Target, a response regulator from the PVC group: MGKVLIVDDERTIGDYLANLITRLGHQVEVTLNASDTLAKLDEGGFQLVIADIRLPDAPDAQAWVTRLCRKAKDIPVVLISGAPSAELDACAKANGALAFLSKPFELVFIKNILQNVFQNNPETVTCNVPEKETNHGHRQNQVRARVLR

Starting minibinder, 92 residues: SNFSPEERRERAKLIHKRVAAAGKEMVAELERKHPGPKATEDHVKDIWEAHADELLPTDTDPDDQDVMFEALMKVNAAMKKQVRETRAAAAQ

The two are predicted to dock like this:
Amino acid sequence: MGKVLIVDDERTIGDYLANLITRLGHQVEVTLNASDTLAKLDEGGFQLVIADIRLPDAPDAQAWVTRLCRKAKDIPVVLISGAPSAELDACAKANGALAFLSKPFELVFIKNILQNVFQNNPETVTCNVPEKETNHGHRQNQVRARVLR
Amino acid sequence: SNFSPEERRERAKLIHKRVAAAGKEMVAELERKHPGPKATEDHVKDIWEAHADELLPTDTDPDDQDVMFEALMKVNAAMKKQVRETRAAAAQ
């Protein structure tokens, strides 16, 4: 059981993810913009952040990724984008984000992330990902949701 | 056993009504975030009608919130693609 912060200015997506995470036994809070997100992180108590990169008060997406990851410190951060790019993916990796998901994404990826963060499944903790930084291999998965055809 | 044809039809109507309502809210959010030639309620209805049978087979469980959400995400993506294509065509 843990506490998750969801950041998405698309209320429908944020509310549904909150409902999913609540049904899985975790506490959840939803913010719709960058300033509320930073304020909630100051309150503390979160063990996972799931955040959209594109927010109304953070027009520079790379700067936002950097600010968010620094503010989260050791809290795992999953980034979501409807407009992914190699630059954003590289920025997410450089800042140690746990994962970068493209919209639309399959919920199995969210469920697997929650399982890895809160249930500590040894088989899903990958040591094969070259870790760039300090001390631990973070699970940094670039995941794509299925595209409608 | 399986649902009757009438039960399957009623379940499909309920699913489509729920997804259509959520789709309208997603369109409103899209229009606010990305100003330009507006998507309208008619565009939402057209996108929903074009994709509904592919997204939500009639044997879909309307109480399965995960299936409903994944359908909503696919509608959202299709809608954003349609808006982008409409804006590109208008710019020529």
């Amino acid at each position: 059981m843990g506490k998750v912060l969801i950041v998405d200015d698309e209320r429908t997506i944020g509310d549904y993810l909150a409902n999913l995470i609540t049904r899985l036994g975790h506490q959840v809070e939803v913010t719709l913009n960058a300033s509320d997100t930073l304020a909630k992180l100051d309150e503390g108590g979160f063990q996972l952040v799931i955040a959209d990169i594109r927010l109304p008060d953070a027009p520079d997406a790379q700067a936002w990724v950097t600010r968010l990851c620094r503010k989260a410190k050791d809290i795992p951060v999953v980034l979501i984008s409807g407009a992914p790019s190699a630059e954003l993916d590289a920025c997410a990796k450089a800042n140690g984000a746990l994962a970068f998901l493209s919209k639309p994404f399959e919920l199995v990826f969210i469920k697997n992330i929650l399982q890895n963060v809160f249930q500590n499944n040894p088989e899903t903790v990958t040591c094969n990902v070259p870790e760039k930084e300090t001390n631990h291999g973070h699970r940094q998965n670039q995941v794509r949701a299925r595209v409608l055809r | 056993s399986n649902f009757s044809p009438e039960e399957r039809r009623e379940r499909a109507k309920l699913i489509h009504k729920r997804v259509a309502a959520a789709g309208k809210e997603m369109v409103a959010e899209l229009e606010r975030k990305h100003p330009g030639p507006k998507a309208t309620e008619d565009h939402v209805k057209d996108i929903w009608e074009a994709h509904a049978d592919e997204l939500l087979p009639t044997d879909t469980d309307p109480d399965d919130q995960d299936v409903m959400f994944e359908a909503l995400m696919k509608v959202n993506a299709a809608m954003k693609k349609q808006v982008r294509e409409t804006r590109a065509a208008a710019a020529q």

The starting binder's helix 3 lay across a hydrophobic patch formed by target I13, Y16, L17, P104, F105 and L107. Target D9 and E10 made one edge acidic, and R23 and K111 made the other basic. Nothing here was measured: all structures and binding effects are computational predictions. Each variant was compared with the parent sequence, meaning the best design up to that point.

## Variant 1: F69Q

Binder F69, on helix 3, lay against target I13, Y16, L17 and L107. Honestly, the F69Q mutant looked like a step backward in predicted binding. No reliable pose emerged, probably because a polar amide could not replace a ring on this greasy patch.

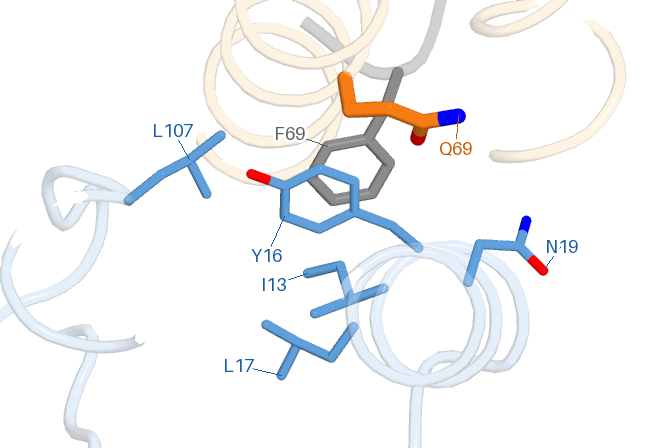
F69Q near target I13, Y16, L17 and L107, with the old side chain gray, the new one orange and target residues blue. Dashes in these pictures mark polar contacts in a single prediction; the description keeps to bonds found in a majority of the models.

## Variant 2: D66W

Binder D66, on helix 3, formed salt bridges with target R23 and K111 and touched L107. The variant's predicted affinity came out far ahead, making it the parent sequence. W66 nestled against target L20, L24, L107 and K111. The binder also shifted, bringing its helix 2 residues K45 and W48 to target D9, E10 and T12. Both hydrophobic burial and the new pose may have contributed.

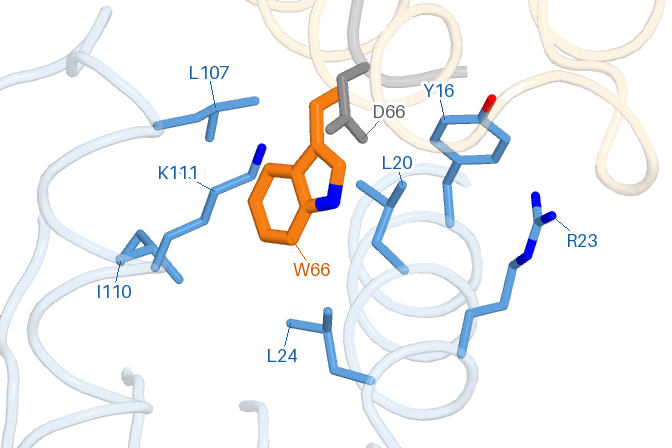
D66W among target L20, R23, L24, L107 and K111.

## Variant 3: N76L

Binder N76, on helix 3, hydrogen-bonded to target E10. Once N76L was introduced, the design became a weaker binder in the model. L76 only grazed target E10 and I13, so in this background it seemingly gave up a hydrogen bond for little packing.

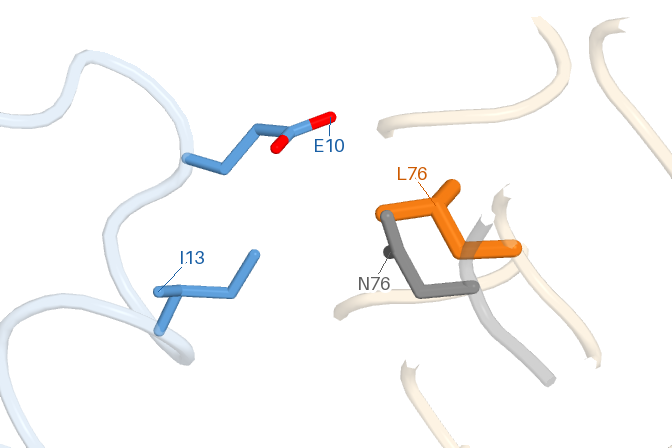
N76L beside target E10 and I13.

## Variant 4: K80D

Binder K80, further along helix 3, formed a salt bridge with target E10. Against the parent sequence, K80D was predicted to be much weaker. The complex could not be placed with confidence. Reversing the charge presumably turned attraction into repulsion.

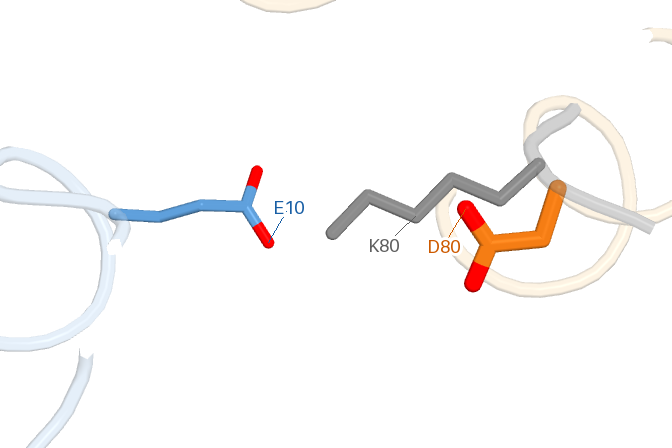
K80D near target E10, with the variant laid onto the earlier pose.

## Variant 5: L14K, P62F, W66D

Binder L14, on helix 1, had no lasting target contact. On helix 3, P62 brushed target R23, and W66 sat against L20, L24, L107 and K111. Think of this trio as a large downgrade to predicted binding. K14 and F62 made no steady contact, while D66 recovered its salt bridges. The pose moved, with helix 1 replacing the K45 and W48 contacts. Undoing variant 2 was a plausible cause, though no substitution was isolated.

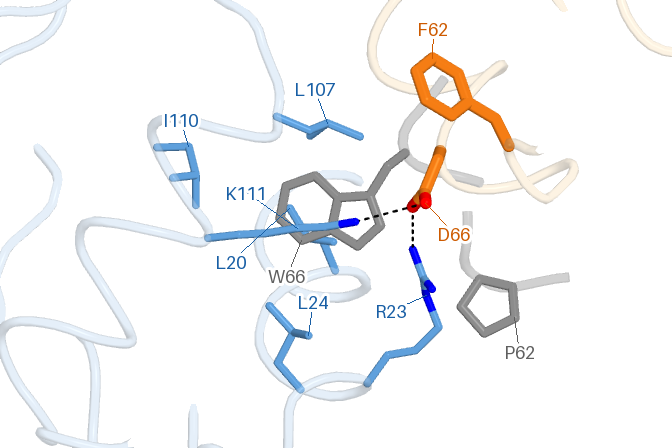
W66D and P62F near target L20, R23, L24, L107 and K111.

## Variant 6: T58L

Binder T58, in the loop before helix 3, had no persistent target contact. The T58L mutant looked like a wash for predicted binding and was not kept. L58 touched target N19 and its backbone hydrogen-bonded to R23, but binder Q65 stopped packing on R23, perhaps offsetting the gain.

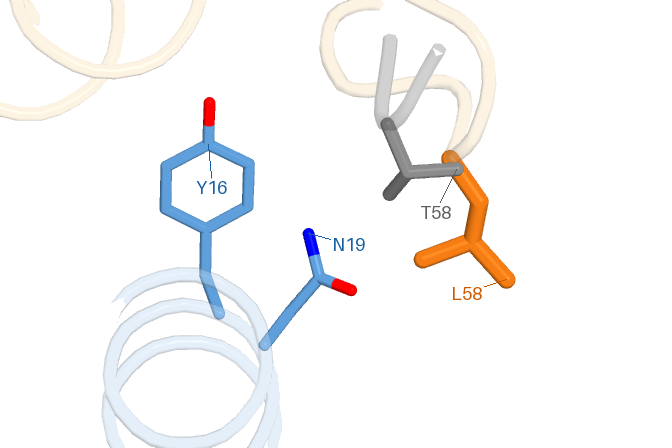
T58L beside target Y16 and N19.

## Variant 7: Q65L

Binder Q65, on helix 3, hydrogen-bonded to target N19 and R23 and leaned on R23. The computed affinity of Q65L came out behind. Leucine packed against target L20 and R23, which apparently did not repay the loss of the amide's hydrogen bonds.

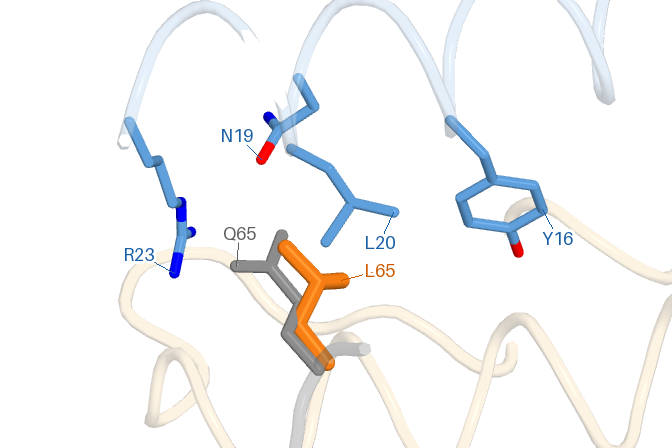
Q65L among target Y16, N19, L20 and R23.

## Variant 8: E54K, P57A

Binder E54, on helix 2, made no steady contact, and loop residue P57 skimmed target Y16. With both substitutions in, the model bound neither more tightly nor more weakly, and the parent sequence stayed. Neither new side chain engaged the target, suggesting both positions were peripheral.

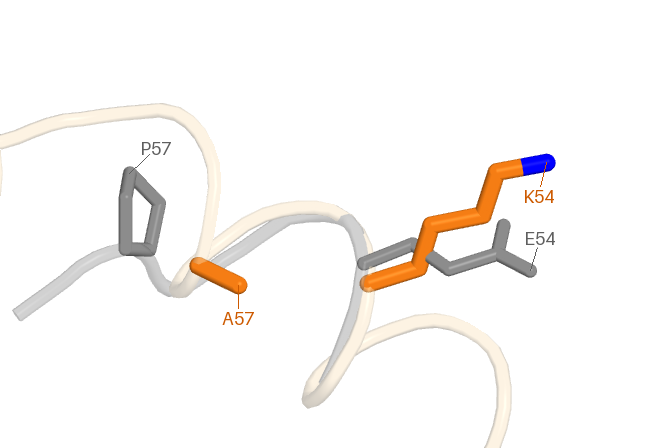
P57A and E54K, with the old binder laid onto the new pose and no target residue close enough to draw.

## Variant 9: K45A, T60N, F69H

Binder K45 paired with target D9 and touched E10, the T60 loop backbone hydrogen-bonded to R23, and F69 covered I13, Y16, L17, L20 and L107. This set versus the parent sequence: far weaker, by prediction. No dependable pose was found. The lost salt bridge and the more polar ring were both suspects, but their effects could not be separated.

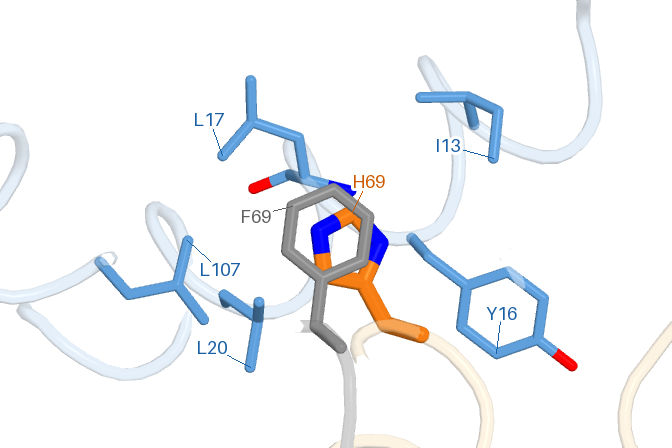
F69H among target I13, Y16, L17, L20 and L107.

## Variant 10: K80V

Binder K80 was still paired with target E10. The model rated K80V a major downgrade to binding. Valine made no lasting contact. Since a neutral residue also did badly, the salt bridge itself probably mattered, beyond any repulsion in K80D.

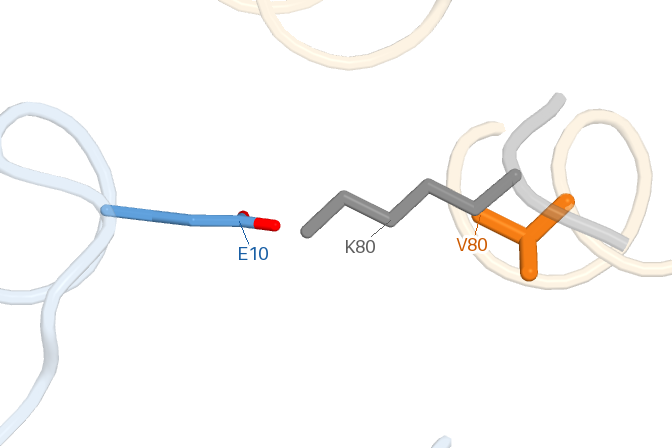
K80V near target E10.

## Variant 11: F69L, A77Q, K80S

On binder helix 3, F69 covered the hydrophobic patch, A77 grazed target P104, and K80 paired with E10. Honestly, this mutant looked like a big step backward in predicted binding. The pose shifted, and L69 kept target Y16, L17 and L20 but lost I13 and L107. Q77 only brushed G82 and K103, and S80 hardly reached E10. Losing K80 fitted the earlier results, although the other substitutions could have added to the cost.

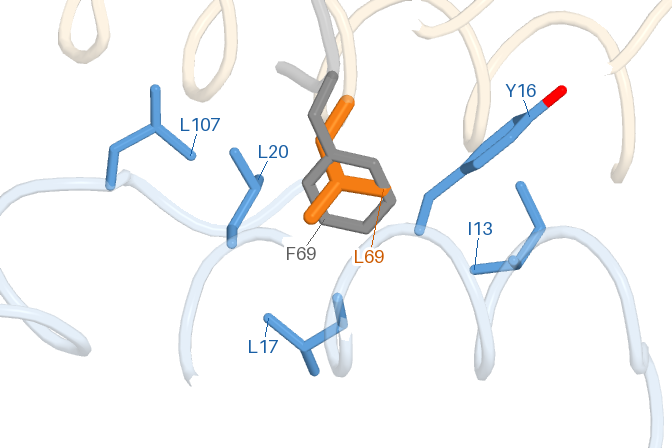
F69L among target I13, Y16, L17, L20 and L107.

## Variant 12: D42E, M73Q

Binder D42, on helix 2, had no steady contact, while M73 on helix 3 rested on target F105. Predicted affinity came out even, so neither substitution was kept. E42 stayed clear, and Q73 packed on target P104 and F105 and hydrogen-bonded to the F105 backbone. Binder F69 lost touch with L107, possibly cancelling any benefit.

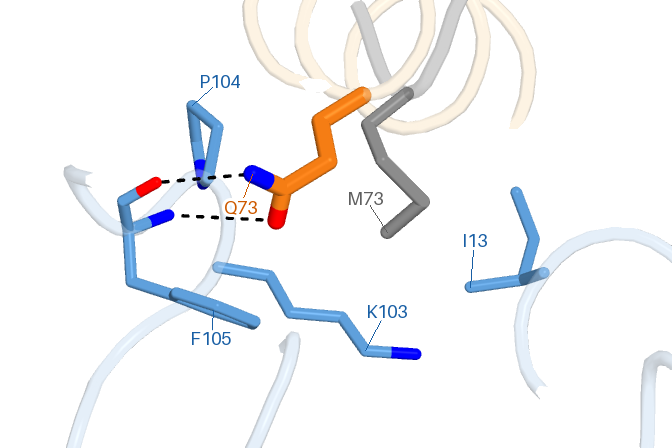
M73Q near target I13, K103, P104 and F105.

## Variant 13: E49W, A52V, A77T

On binder helix 2, E49 lightly touched target E10, R11 and T12, and A52 grazed T12. A77 just reached P104. Once these substitutions went in, the design became a far weaker predicted binder, with no trustworthy pose. All three added bulk near the target, so crowding was possible, but the contacts did not reveal a cause.

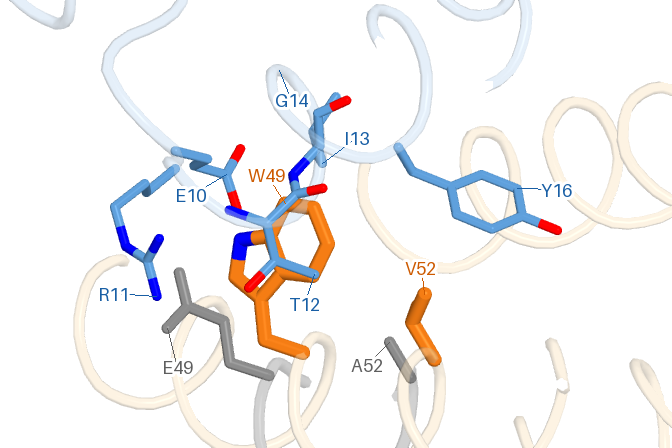
E49W and A52V near target E10, R11, T12 and I13, with the variant laid onto the earlier pose.

## Variant 14: L56F, P62D

Binder loop residue L56 lay on target Y16, and P62 brushed R23. Against the parent sequence, the pair was predicted to be stronger, and both were carried forward. F56 spread across target T12, I13 and Y16, while D62 formed a salt bridge with R23, which binder Q65 released. Wider packing or charge pairing, or both, could explain the gain.

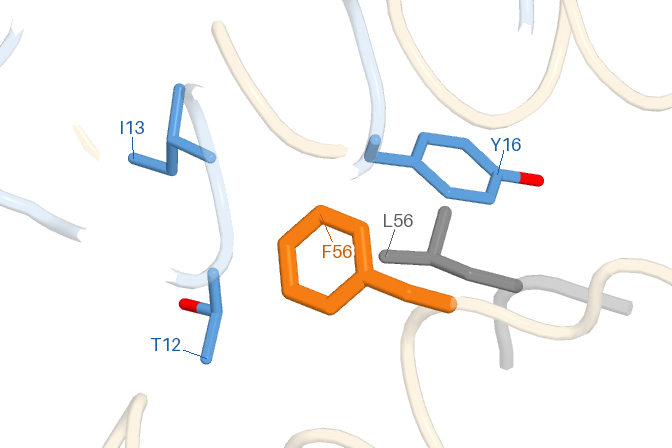
L56F beside target T12, I13 and Y16.

## Variant 15: F69W

Binder F69 again contacted target I13, Y16, L17, L20 and L107. Think of F69W as a downgrade to computed binding. The larger ring reached target F105 and I110 but gave up I13 and L107, suggesting that shape mattered here as well as hydrophobicity.

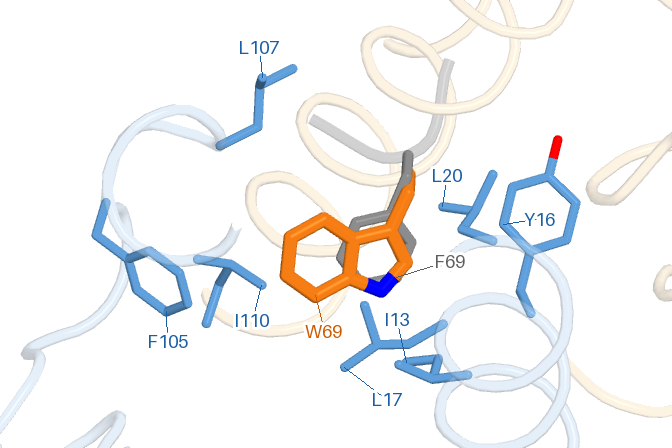
F69W among target I13, Y16, L17, L20, F105, L107 and I110.

## Variant 16: D62Y

Binder D62 held its salt bridge with target R23. The D62Y mutant looked like an improvement in predicted binding and became the parent sequence. Y62 lay against target L20, R23 and L24 and hydrogen-bonded to the L20 backbone, while binder Q65 gained packing on Y16 and L20. A ring with a polar tip apparently suited this partly hydrophobic edge better than a charge alone.

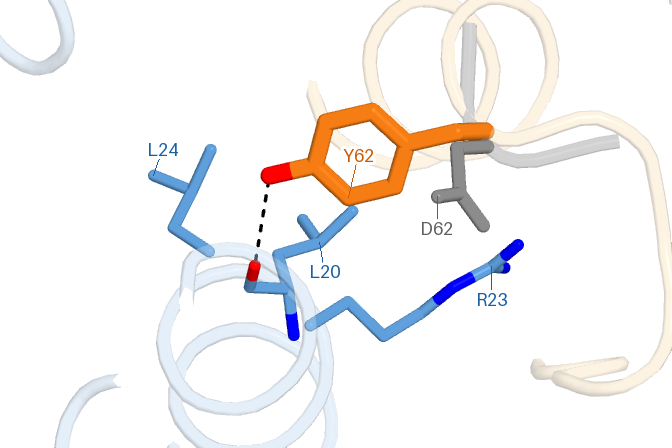
D62Y beside target L20, R23 and L24.

## Variant 17: Y62F, M73Q, N76L

Binder Y62 packed on target L20, R23 and L24 and bonded to the L20 backbone. M73 now touched I13, and N76 hydrogen-bonded to E10. This variant's modelled affinity came out far behind. F62 kept the packing without the hydrogen bond, Q73 turned to target P104 and F105, and L76 packed on E10 and I13. The lost hydrogen bonds at 62 and 76 may have hurt, but no single substitution could be blamed.

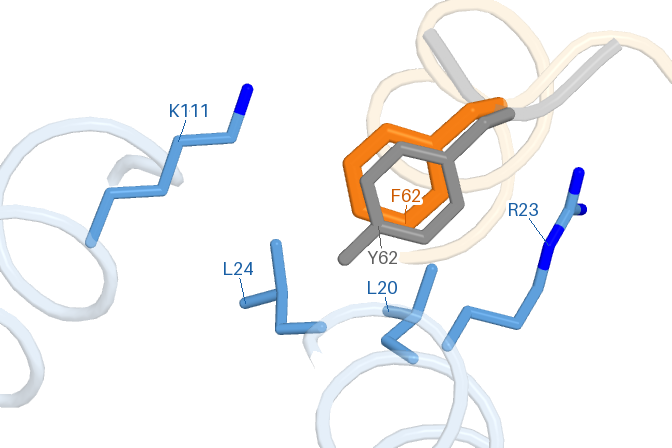
Y62F near target L20, R23, L24 and K111.

## Variant 18: F56L, W66D, N76L

Binder F56 covered target T12, I13 and Y16, W66 contacted L17, L20, L107, I110 and K111, and N76 bonded to E10. With these substitutions, the design became a tighter predicted binder and replaced the parent sequence. L56 kept only Y16, and L76 just skimmed E10 and I13. D66 regained salt bridges with target R23 and K111 and hydrogen-bonded to Y16. The pose shifted, seating binder W48 and E49 against target E10, R11 and T12.

W66D and N76L had each appeared in losing variants, so their effects seemed to depend on context. Unlike in variant 5, helix 2 stayed engaged, perhaps helped by Y62, although that was not tested separately.

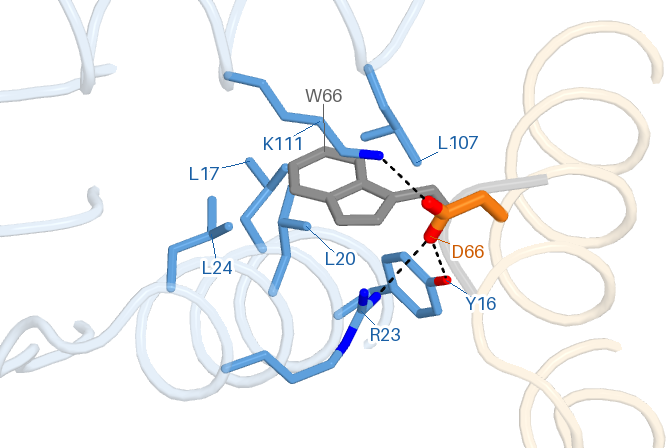
W66D among target Y16, L20, R23, L107 and K111.

## What this target wants

The best design overall was variant 18: SNFSPEERRERAKLIHKRVAAAGKEMVAELERKHPGPKATEDHVKDIWEAHADELLPTDTDYDDQDVMFEALMKVLAAMKKQVRETRAAAAQ

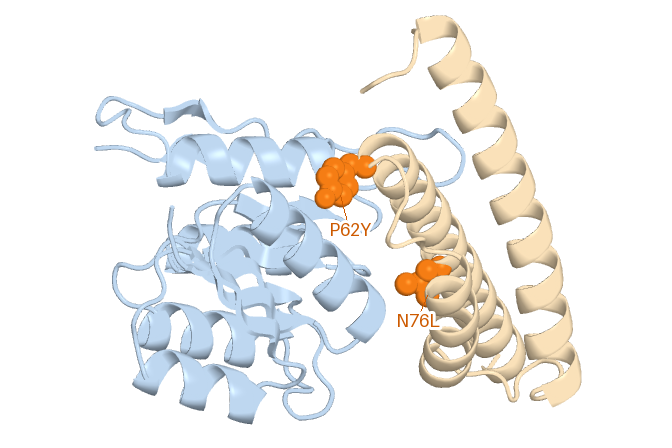
The whole final complex, with the target pale blue, the binder pale orange and side chains that differ from the start as orange spheres.

It had a confidently modelled interface and was predicted to bind far better than the start, yet differed only by P62Y and N76L.

The predictions favored phenylalanine at binder 69, over target I13, Y16 and L107, and lysine at 80, opposite E10. Every variant that replaced either lost ground. They also favored tyrosine at 62 beside target R23, and glutamine over leucine at 65. Position 66 accepted either tryptophan for hydrophobic packing or aspartate for target R23 and K111, depending on the background. The choices at 56 and 76 likewise seemed tied to the rest of the design.

In the final model, binder E70 met target E106 and L107, while M73, K74 and A77 covered P104. Helix 2 supplied K45 for target D9, with W48, E49 and D53 around T12.

The predictions argued against polar or resized side chains at 69, against removing the positive charge at 80 and, less certainly, against adding bulk at 49, 52 and 77 together. Extra contacts alone did not ensure better predicted binding, so each substitution needed judging in the pose it produced.